The target is CI protein, or possibly a single domain of it. The site is a mostly helical surface with a short loop, mixing charged and hydrophobic side chains. The binder is an antibody Fv, numbered sequentially along each chain.

Target sequence: MRTETIGDRIRARRKELHLTQKELAAKVGVSNVAISQWEKDETAPKGDNLLKLTDALGCNPIYILHGED

Starting design: VH: QVQLVESGGGVVQPGRSLRLSCAASGFTFGSHFMHWVRQAPGKGLEWVAVISPLGLLKYSVDSVKGRFTISRDNSKNTLFLQMNSLRAEDTAVYYCAKSLSPSGWSGAMDVWGQGTTVTVSS VL: QSVLTQPPSVSAAPGQKVTISCSGSSSNIGRSYVSWYQQLPGTAPKLLIYDNSKRPSGIPDRFSGSKSGTSTTLGITGLQTGDEADYYCGTWLRSPRIYVFGGGTKLTVL

This is the structural model for those sequences.
């Protein structure tokens, strides 16, 4: 059984908001590749990128990082 | 003390524009979702729009989409509502309100301003 | 027609108890936290209850909230003439992502 990851939560929130990876990237001010890497858990959002990402997704940074609210 | 003060209301003809402002003090403005809510004369509350703390997420009620834009300037602790193509049915008192929780989706609106009146008539 | 249905009015005498209902659906009240707001005549709304049953600081415990399934209820005990106001429930819709208020209930204290 697979535990939900940071990438899983990002993708789920993005899809709930009906955003493409490109649209989310534009909102956050990062490349499409950065969004793809985050959703695949190849890298993690940090610092200002984490704040902008969670603002664009309308959720708490703690939720994205840990799955708890 | 937390305080929200709206301004910019007035009497305008249909098709014209107004910009409402909401000055915030007594809390960390840039950490909260902010809302606009309106109330037509003798009617109930109608939620209009919300904006996230950094302004990257905005939603509004369908009746105002394409006409109203919510925005904020966190350096000035000010929330805005740009209202274009105004209609008679937009006549209302407009309130700004802050979310109870600093981040994430707002739930409750715990502090409200006293409102500013917009009248759209010929 | 409001998504959230409230009775248009309720009344009771000072000192009595009243309840105000707010009926929704599994897509709103059934899955979202509910808040209640009081609007005294000529004033801005004020938060009374959040997260279904919690009171903000400064709200006396004679105000209570509860939720069962797709319905929520505001309870007010020890009614005072100063409680005469309009009362609104509110919650998020999931699709579309908007906030909605009930139609409002006018409480008259006789």
């Amino acid at each position: 059984m697979r535990t939900e990851t940071i990438g899983d939560r990002i993708r789920a929130r993005r899809k709930e908001l009906h955003l493409t990876q490109k649209e989310l990237a534009a909102k956050v001010g990062v490349s499409n590749v950065a969004i793809s890497q985050w959703e695949k858990d190849e890298t993690a959002p940090k610092g200002d990128n984490l704040l902008k990402l969670t603002d664009a997704l309308g959720c708490n940074p703690i939720y994205i990082l840990h799955g708890e609210d | 003390q937390v305080q929200l003060v709206e301004s910019g209301g007035g009497v305008v003809q249909p098709g014209r524009s107004l910009r409402l402002s909401c000055a915030a003090s007594g809390f960390t403005f840039g950490s909260h979702f902010m809302h606009w809510v309106r109330q037509a004369p003798g009617k109930g509350l109608e939620w209009v729009a919300v904006i996230s703390p950094l302004g990257l997420l905005k939603y509004s009620v369908d009746s105002v989409k394409g006409r109203f834009t919510i925005s904020r300037d966190n350096s000035k602790n000010t929330l805005f509502l740009q209202m274009n193509s105004l209609r008679a049915e937009d006549t209302a008192v407009y309130y700004c309100a802050k979310s109870l929780s600093p981040s994430g989706w707002s739930g409750a609106m715990d502090v409200w301003g006293q409102g500013t009146t917009v009248t759209v008539s010929s | 027609q409001s998504v959230l249905t409230q009775p248009p009015s309720v009344s009771a005498a000072p000192g009595q108890k009243v309840t105000i209902s707010c009926s929704g659906s599994s897509s709103n009240i059934g899955r979202s936290y509910v808040s209640w707001y009081q609007q005294l005549p000529g004033t801005a709304p004020k938060l009374l209850i959040y997260d279904n049953s919690k009171r903000p600081s400064g709200i006396p415990d004679r105000f209570s909230g509860s939720k069962s399934g797709t319905s929520t209820t505001l309870g007010i005990t020890g009614l005072q003439t100063g409680d005469e106001a309009d009362y609104y429930c509110g919650t998020w819709l999931r699709s579309p992502r908007i906030y909605v208020f009930g139609g409002g209930t006018k409480l008259t204290v006789l």

All structures and outcomes here are computed predictions, untested by experiment.

At the start, heavy Ser52 and the backbone of heavy Leu54, Gly55 and Leu56, all in CDR-H2, hydrogen-bond to target Asp55. Heavy Phe33 rests on target Gly58, while light Arg94 and Arg97 in CDR-L3 form salt bridges with target Glu16. This design is the first running best.

Q: Does changing heavy Pro53 to Met, Leu54 to Tyr and Ser103 to Glu undermine what the running best does well?

A: Yes, it severely undermines predicted binding. Heavy Leu54 normally lies against target Leu51, Lys52 and Asp55, whereas heavy Pro53 and Ser103 only graze the target. The mutant cannot be placed reliably, so no single change can be blamed.

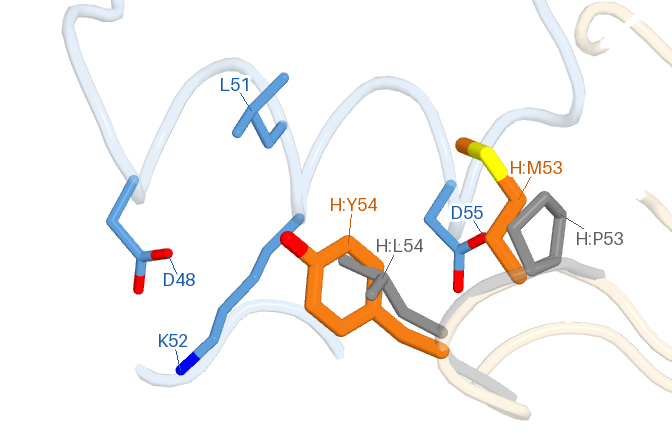
Heavy Leu54 to Tyr and Pro53 to Met near target Leu51, Lys52 and Asp55, with old side chains gray, new ones orange and target residues blue. Each close-up shows one of several predicted models, with close polar atoms joined by dashes; a bond that most other predictions lack is treated as absent in the text.

Q: Imagine changing heavy Phe33 to His, Gly55 to Ala, Leu57 to Gln and Gly104 to Arg. How would affinity compare?

A: Predicted affinity is far lower, with no dependable pose. Histidine makes the ring over target Gly58 more polar, and alanine may strain the turn that bonds to target Asp55. Heavy Leu57 and Gly104 have only marginal contacts to lose, though their replacements could also contribute.

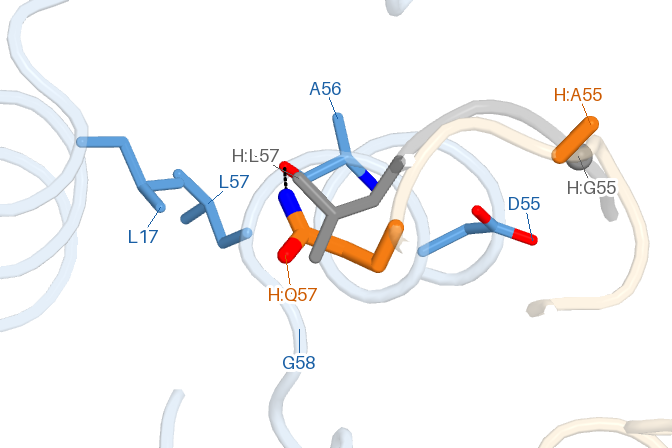
Heavy Leu57 to Gln and Gly55 to Ala near target Leu17 and Asp55 through Gly58.

Q: Is light Arg97 to Gly expected to enhance or reduce affinity?

A: It is expected to enhance it, and this mutant becomes the running best. The arginine pairs with target Glu16 but also sits near the positive target Arg13. Glycine makes no lasting contact, yet light Arg94 gains a backbone hydrogen bond with target Arg13, light Ser95 bonds to the backbone of target Glu16, and heavy Trp105 meets target Tyr63. Less repulsion and a more flexible loop may outweigh the lost salt bridge.

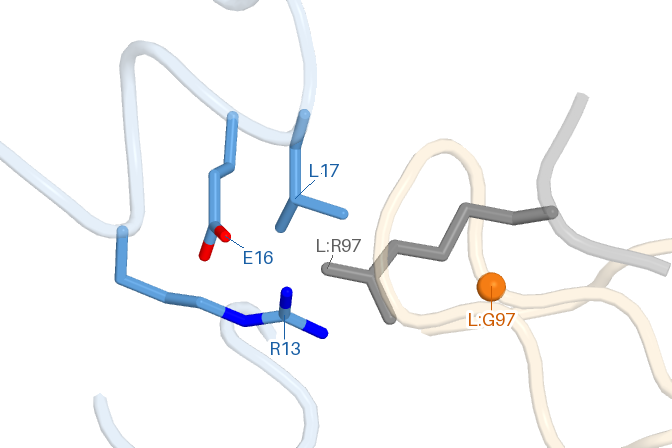
Light Arg97 to Gly beside target Arg13, Glu16 and Leu17.

Q: What is the binding consequence of heavy Ser52 to Ala, heavy Tyr59 to Thr and light Arg94 to Glu?

A: Predicted binding is reduced. Alanine touches target Asp55 without serine's hydrogen bond, and threonine loses tyrosine's contact with target Leu17, which heavy Leu57 picks up. Glutamate turns attraction to target Glu16 into likely repulsion. Light Ser95 also loses its bond there, and heavy Leu54 leaves target Leu51. Any of these losses could matter.

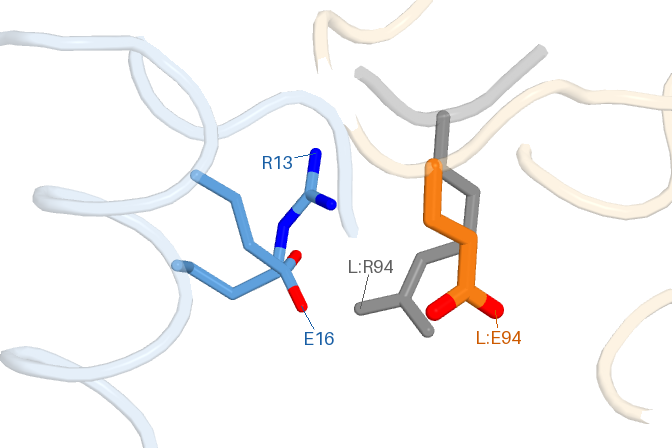
Light Arg94 to Glu beside target Arg13 and Glu16.

Q: Does heavy Ser52 to Asn alone undermine the running best?

A: Yes, modelled binding is far poorer, and no convincing pose emerges. Serine's hydroxyl bonds to target Asp55. Asparagine can donate hydrogen bonds too, so its greater size or different geometry is the likely difficulty.

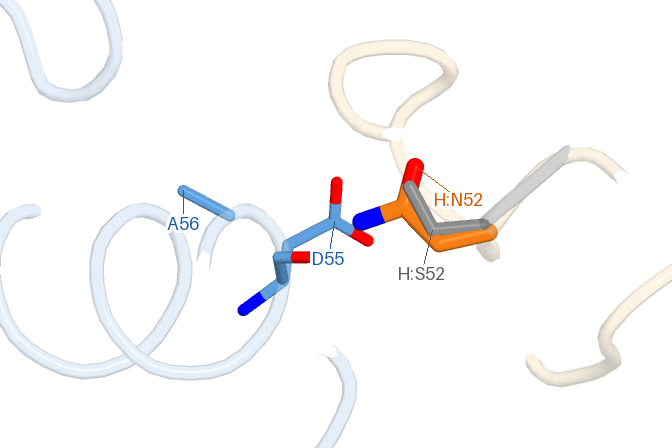
Heavy Ser52 to Asn, overlaid on the earlier pose, with target Asp55 and Ala56.

Q: Suppose a mutant differs from the running best only by heavy Leu56 to Ala. How would its affinity compare?

A: Computed affinity is much lower. The backbone still bonds to target Lys27 and Asp55, and alanine still touches target Asp55 and Ala56, but it cannot reach target Lys52. The salt bridge from light Arg94 to target Glu16 also disappears. Leucine's reach may therefore help seat the whole interface.

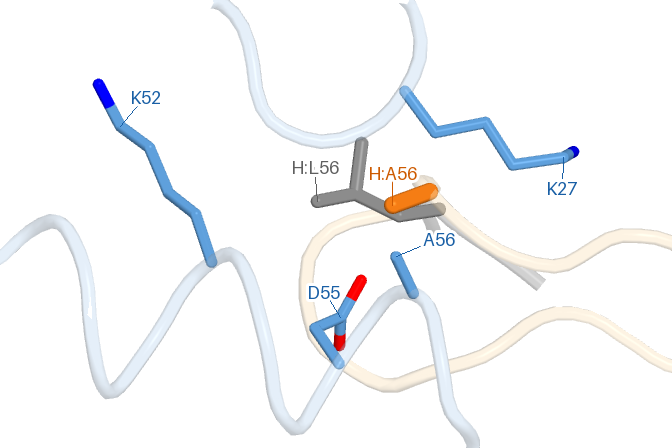
Heavy Leu56 to Ala among target Lys27, Lys52, Asp55 and Ala56.

Q: Are heavy Leu56 to Trp, Leu57 to Arg and Trp105 to Tyr expected to enhance or reduce affinity?

A: They are expected to reduce it greatly. In the running best, both leucines lean on target Ala56, while heavy Trp105 touches target Tyr63 and bonds to target Asp69. Extra bulk and positive charge may suit this lysine-flanked patch poorly, but there is no trustworthy pose to confirm that.

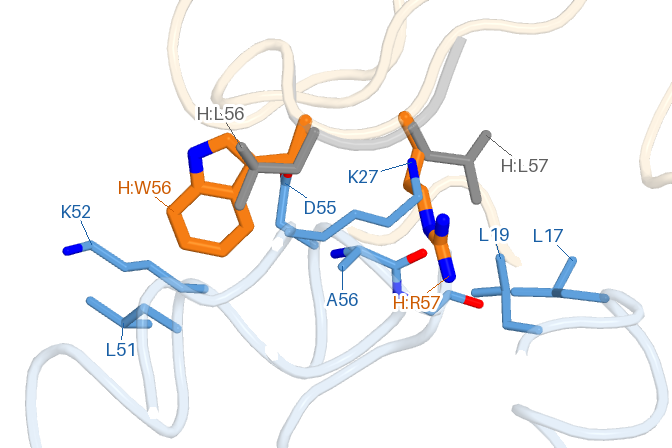
Heavy Leu56 to Trp and Leu57 to Arg, overlaid on the earlier pose, near target Leu17, Lys27, Lys52 and Ala56.

Q: How would you summarise binding after heavy Ser52 to Tyr, heavy Leu56 to Thr and light Ser95 to Leu?

A: It is predicted to be sharply reduced, and the mutant's placement is uncertain. The serines that bond to target Asp55 and the backbone of target Glu16 give way to a large ring and a nonpolar group. Threonine also offers less hydrophobic reach than leucine. Their effects cannot be separated.

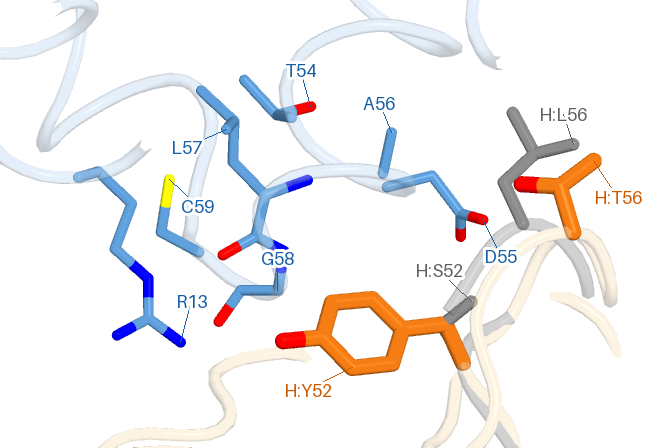
Heavy Leu56 to Thr and Ser52 to Tyr, overlaid on the earlier pose, near target Arg13 and Thr54 through Cys59.

Q: Do heavy Leu54 to Val, Gly55 to Tyr and Ser103 to His undermine the running best?

A: Yes, predicted binding suffers badly, with no reliable pose. Valine shortens the side chain lying on target Leu51 and Lys52, and tyrosine may distort the turn around target Asp55. Heavy Ser103 only brushes target Asn60, leaving histidine's role unclear.

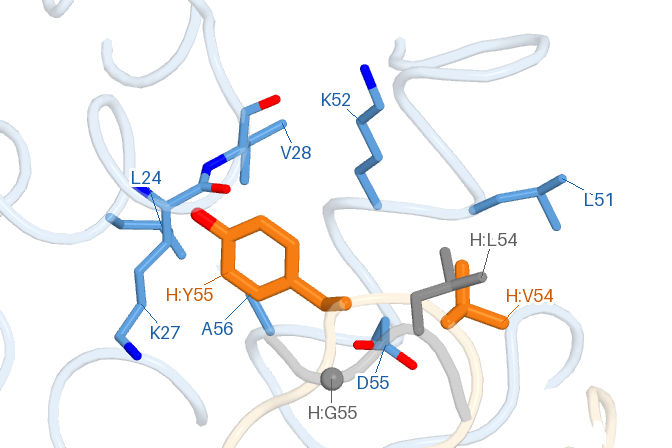
Heavy Leu54 to Val and Gly55 to Tyr, overlaid on the earlier pose, near target Lys27, Leu51, Lys52 and Asp55.

Q: Picture a mutant with heavy Leu56 to Met, heavy Trp105 to Arg, light Arg94 to Ala and light Pro96 to Met. How would its affinity compare?

A: Modelled affinity is far lower, and the new contacts cannot be assigned. Methionine stays hydrophobic but alters the shape against target Lys52, arginine replaces the ring on target Tyr63, and alanine cannot pair with target Glu16. Light Pro96 only skims target Leu17, though it may stiffen its loop.

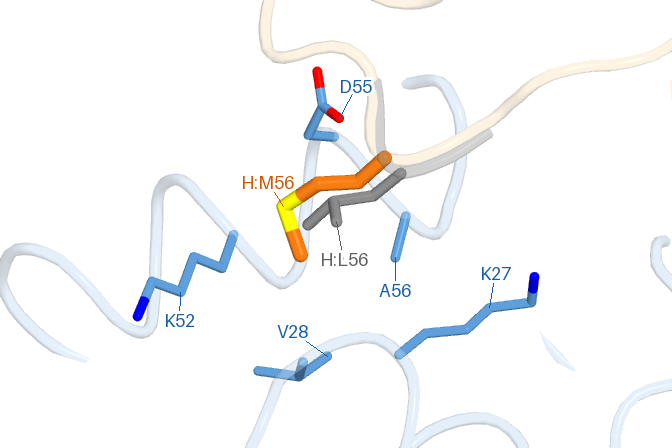
Heavy Leu56 to Met among target Lys27, Val28, Lys52, Asp55 and Ala56.

Q: Should heavy Ser101 to Lys, heavy Ser103 to Leu and light Trp92 to Tyr be expected to enhance or reduce affinity?

A: They are expected to enhance it, and all three join the running best. In CDR-H3, heavy Leu103 brushes target Cys59, Asn60 and Pro61, where serine reaches only Asn60. Light Tyr92 gains faint contact with target Arg13 and Gly58. Heavy position 101 has no steady contact before or after, and heavy Leu54 slips off target Leu51. These small shifts do not clearly explain the gain.

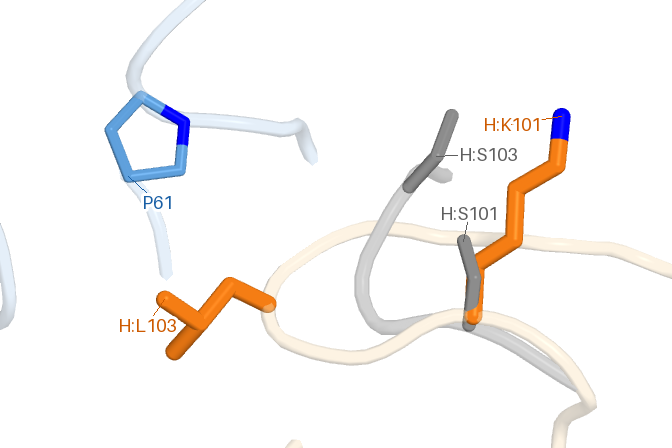
Heavy Ser103 to Leu and Ser101 to Lys with target Pro61, the old binder overlaid on the new pose.

Q: What happens to binding with heavy His32 to Phe, heavy Ser99 to Asn, heavy Trp105 to Asn and light Tyr33 to Ser?

A: Predicted binding is enhanced, making this mutant the running best. Heavy Trp105 by now only grazes target Gly58, as does its replacement, and the other three positions hold no steady contact either way. Heavy Leu103 settles onto target Pro61, while heavy Leu57 releases target Ala56 and Leu57, and heavy Tyr59 releases target Leu17. The benefit may be indirect, through loop shape.

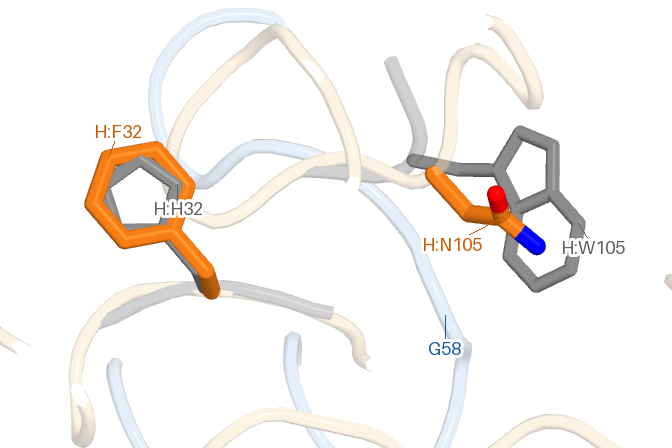
Heavy Trp105 to Asn and His32 to Phe with target Gly58.

Q: Do light Pro56 to Ala, Tyr92 to Trp and Pro96 to Glu undermine what the running best does well?

A: Yes, computed binding is much weaker. Light position 92 loses its faint touch on target Arg13 and Gly58, and light position 96 its touch on target Arg13 and Leu17. Light position 56, in CDR-L2, has no steady contact in either form. Such slight losses hardly explain the drop, although removing prolines may loosen the loops.

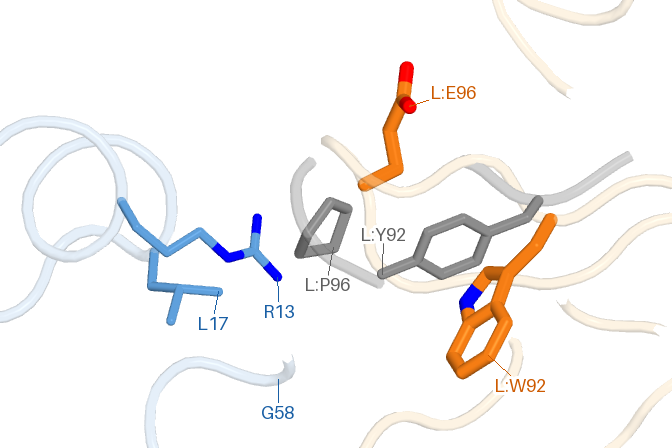
Light Pro96 to Glu and Tyr92 to Trp near target Arg13, Leu17 and Gly58.

Q: Imagine the running best with heavy Ser52 to Ile, heavy Leu56 to His and light Arg94 to Lys. How would affinity compare?

A: It is predicted to be far lower, with no settled pose. Isoleucine has no hydroxyl for target Asp55, and histidine brings a polar ring where leucine meets target Lys52 and Ala56. Lysine keeps the charge that suits target Glu16, though with different geometry.

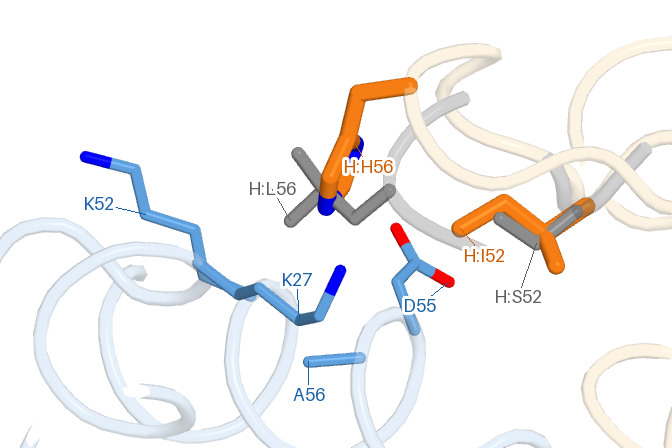
Heavy Leu56 to His and Ser52 to Ile near target Lys27, Lys52, Asp55 and Ala56.

Q: Are heavy Ser52 to Tyr, Leu54 to Tyr and Gly104 to Tyr expected to be affinity-enhancing or affinity-reducing?

A: They are expected to be strongly reducing. Two rings replace residues that hold target Asp55, and a third replaces a glycine skimming target Cys59 and Asn60. Crowding is plausible, but the mutant yields no credible pose to inspect.

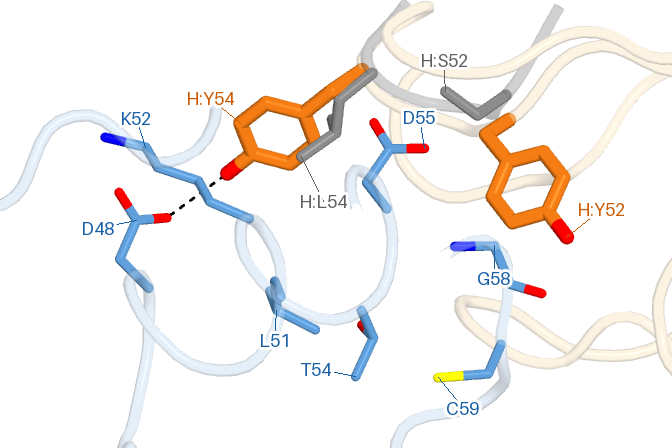
Heavy Leu54 to Tyr and Ser52 to Tyr near target Leu51, Lys52, Asp55 and Gly58.

The overall best carries heavy His32 to Phe, Ser99 to Asn, Ser101 to Lys, Ser103 to Leu and Trp105 to Asn, with light Tyr33 to Ser, Trp92 to Tyr and Arg97 to Gly. It is predicted to bind far better than the start, through a confidently modelled interface.

Final design: VH: QVQLVESGGGVVQPGRSLRLSCAASGFTFGSFFMHWVRQAPGKGLEWVAVISPLGLLKYSVDSVKGRFTISRDNSKNTLFLQMNSLRAEDTAVYYCAKNLKPLGNSGAMDVWGQGTTVTVSS VL: QSVLTQPPSVSAAPGQKVTISCSGSSSNIGRSSVSWYQQLPGTAPKLLIYDNSKRPSGIPDRFSGSKSGTSTTLGITGLQTGDEADYYCGTYLRSPGIYVFGGGTKLTVL

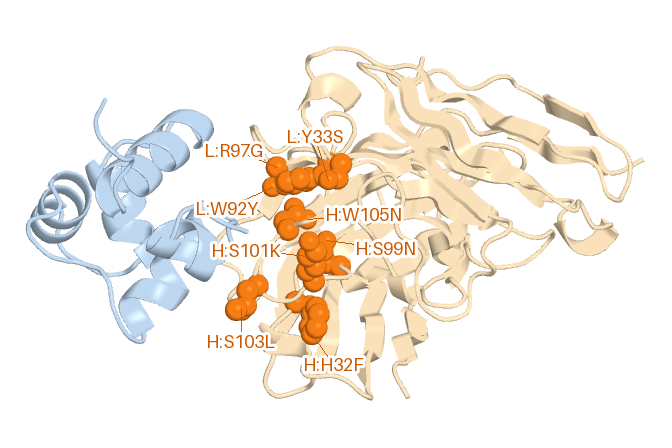
The final complex, with the target pale blue, the binder pale orange and side chains that differ from the start as orange spheres.

The predictions favor a compact CDR-H2 around target Asp55: a small hydroxyl at heavy Ser52, backbone hydrogen bonds from heavy Leu54, Gly55 and Leu56, and those two leucines covering target Leu51, Lys52 and Ala56. Single changes support heavy Ser52 and Leu56 most directly. Nearby, the best design rests aromatic heavy Phe33 on target Gly58 and hydrophobic heavy Leu103 on target Pro61.

In the light chain, the predictions favor positive Arg94 and polar Ser95 facing target Glu16, and glycine over arginine at light position 97, near target Arg13. They disfavor enlarging heavy Ser52 or trimming heavy Leu56. On the weaker evidence of combined changes, they also disfavor bulky rings at heavy positions 54 to 56, losing the positive charge at light position 94, and replacing light Pro96.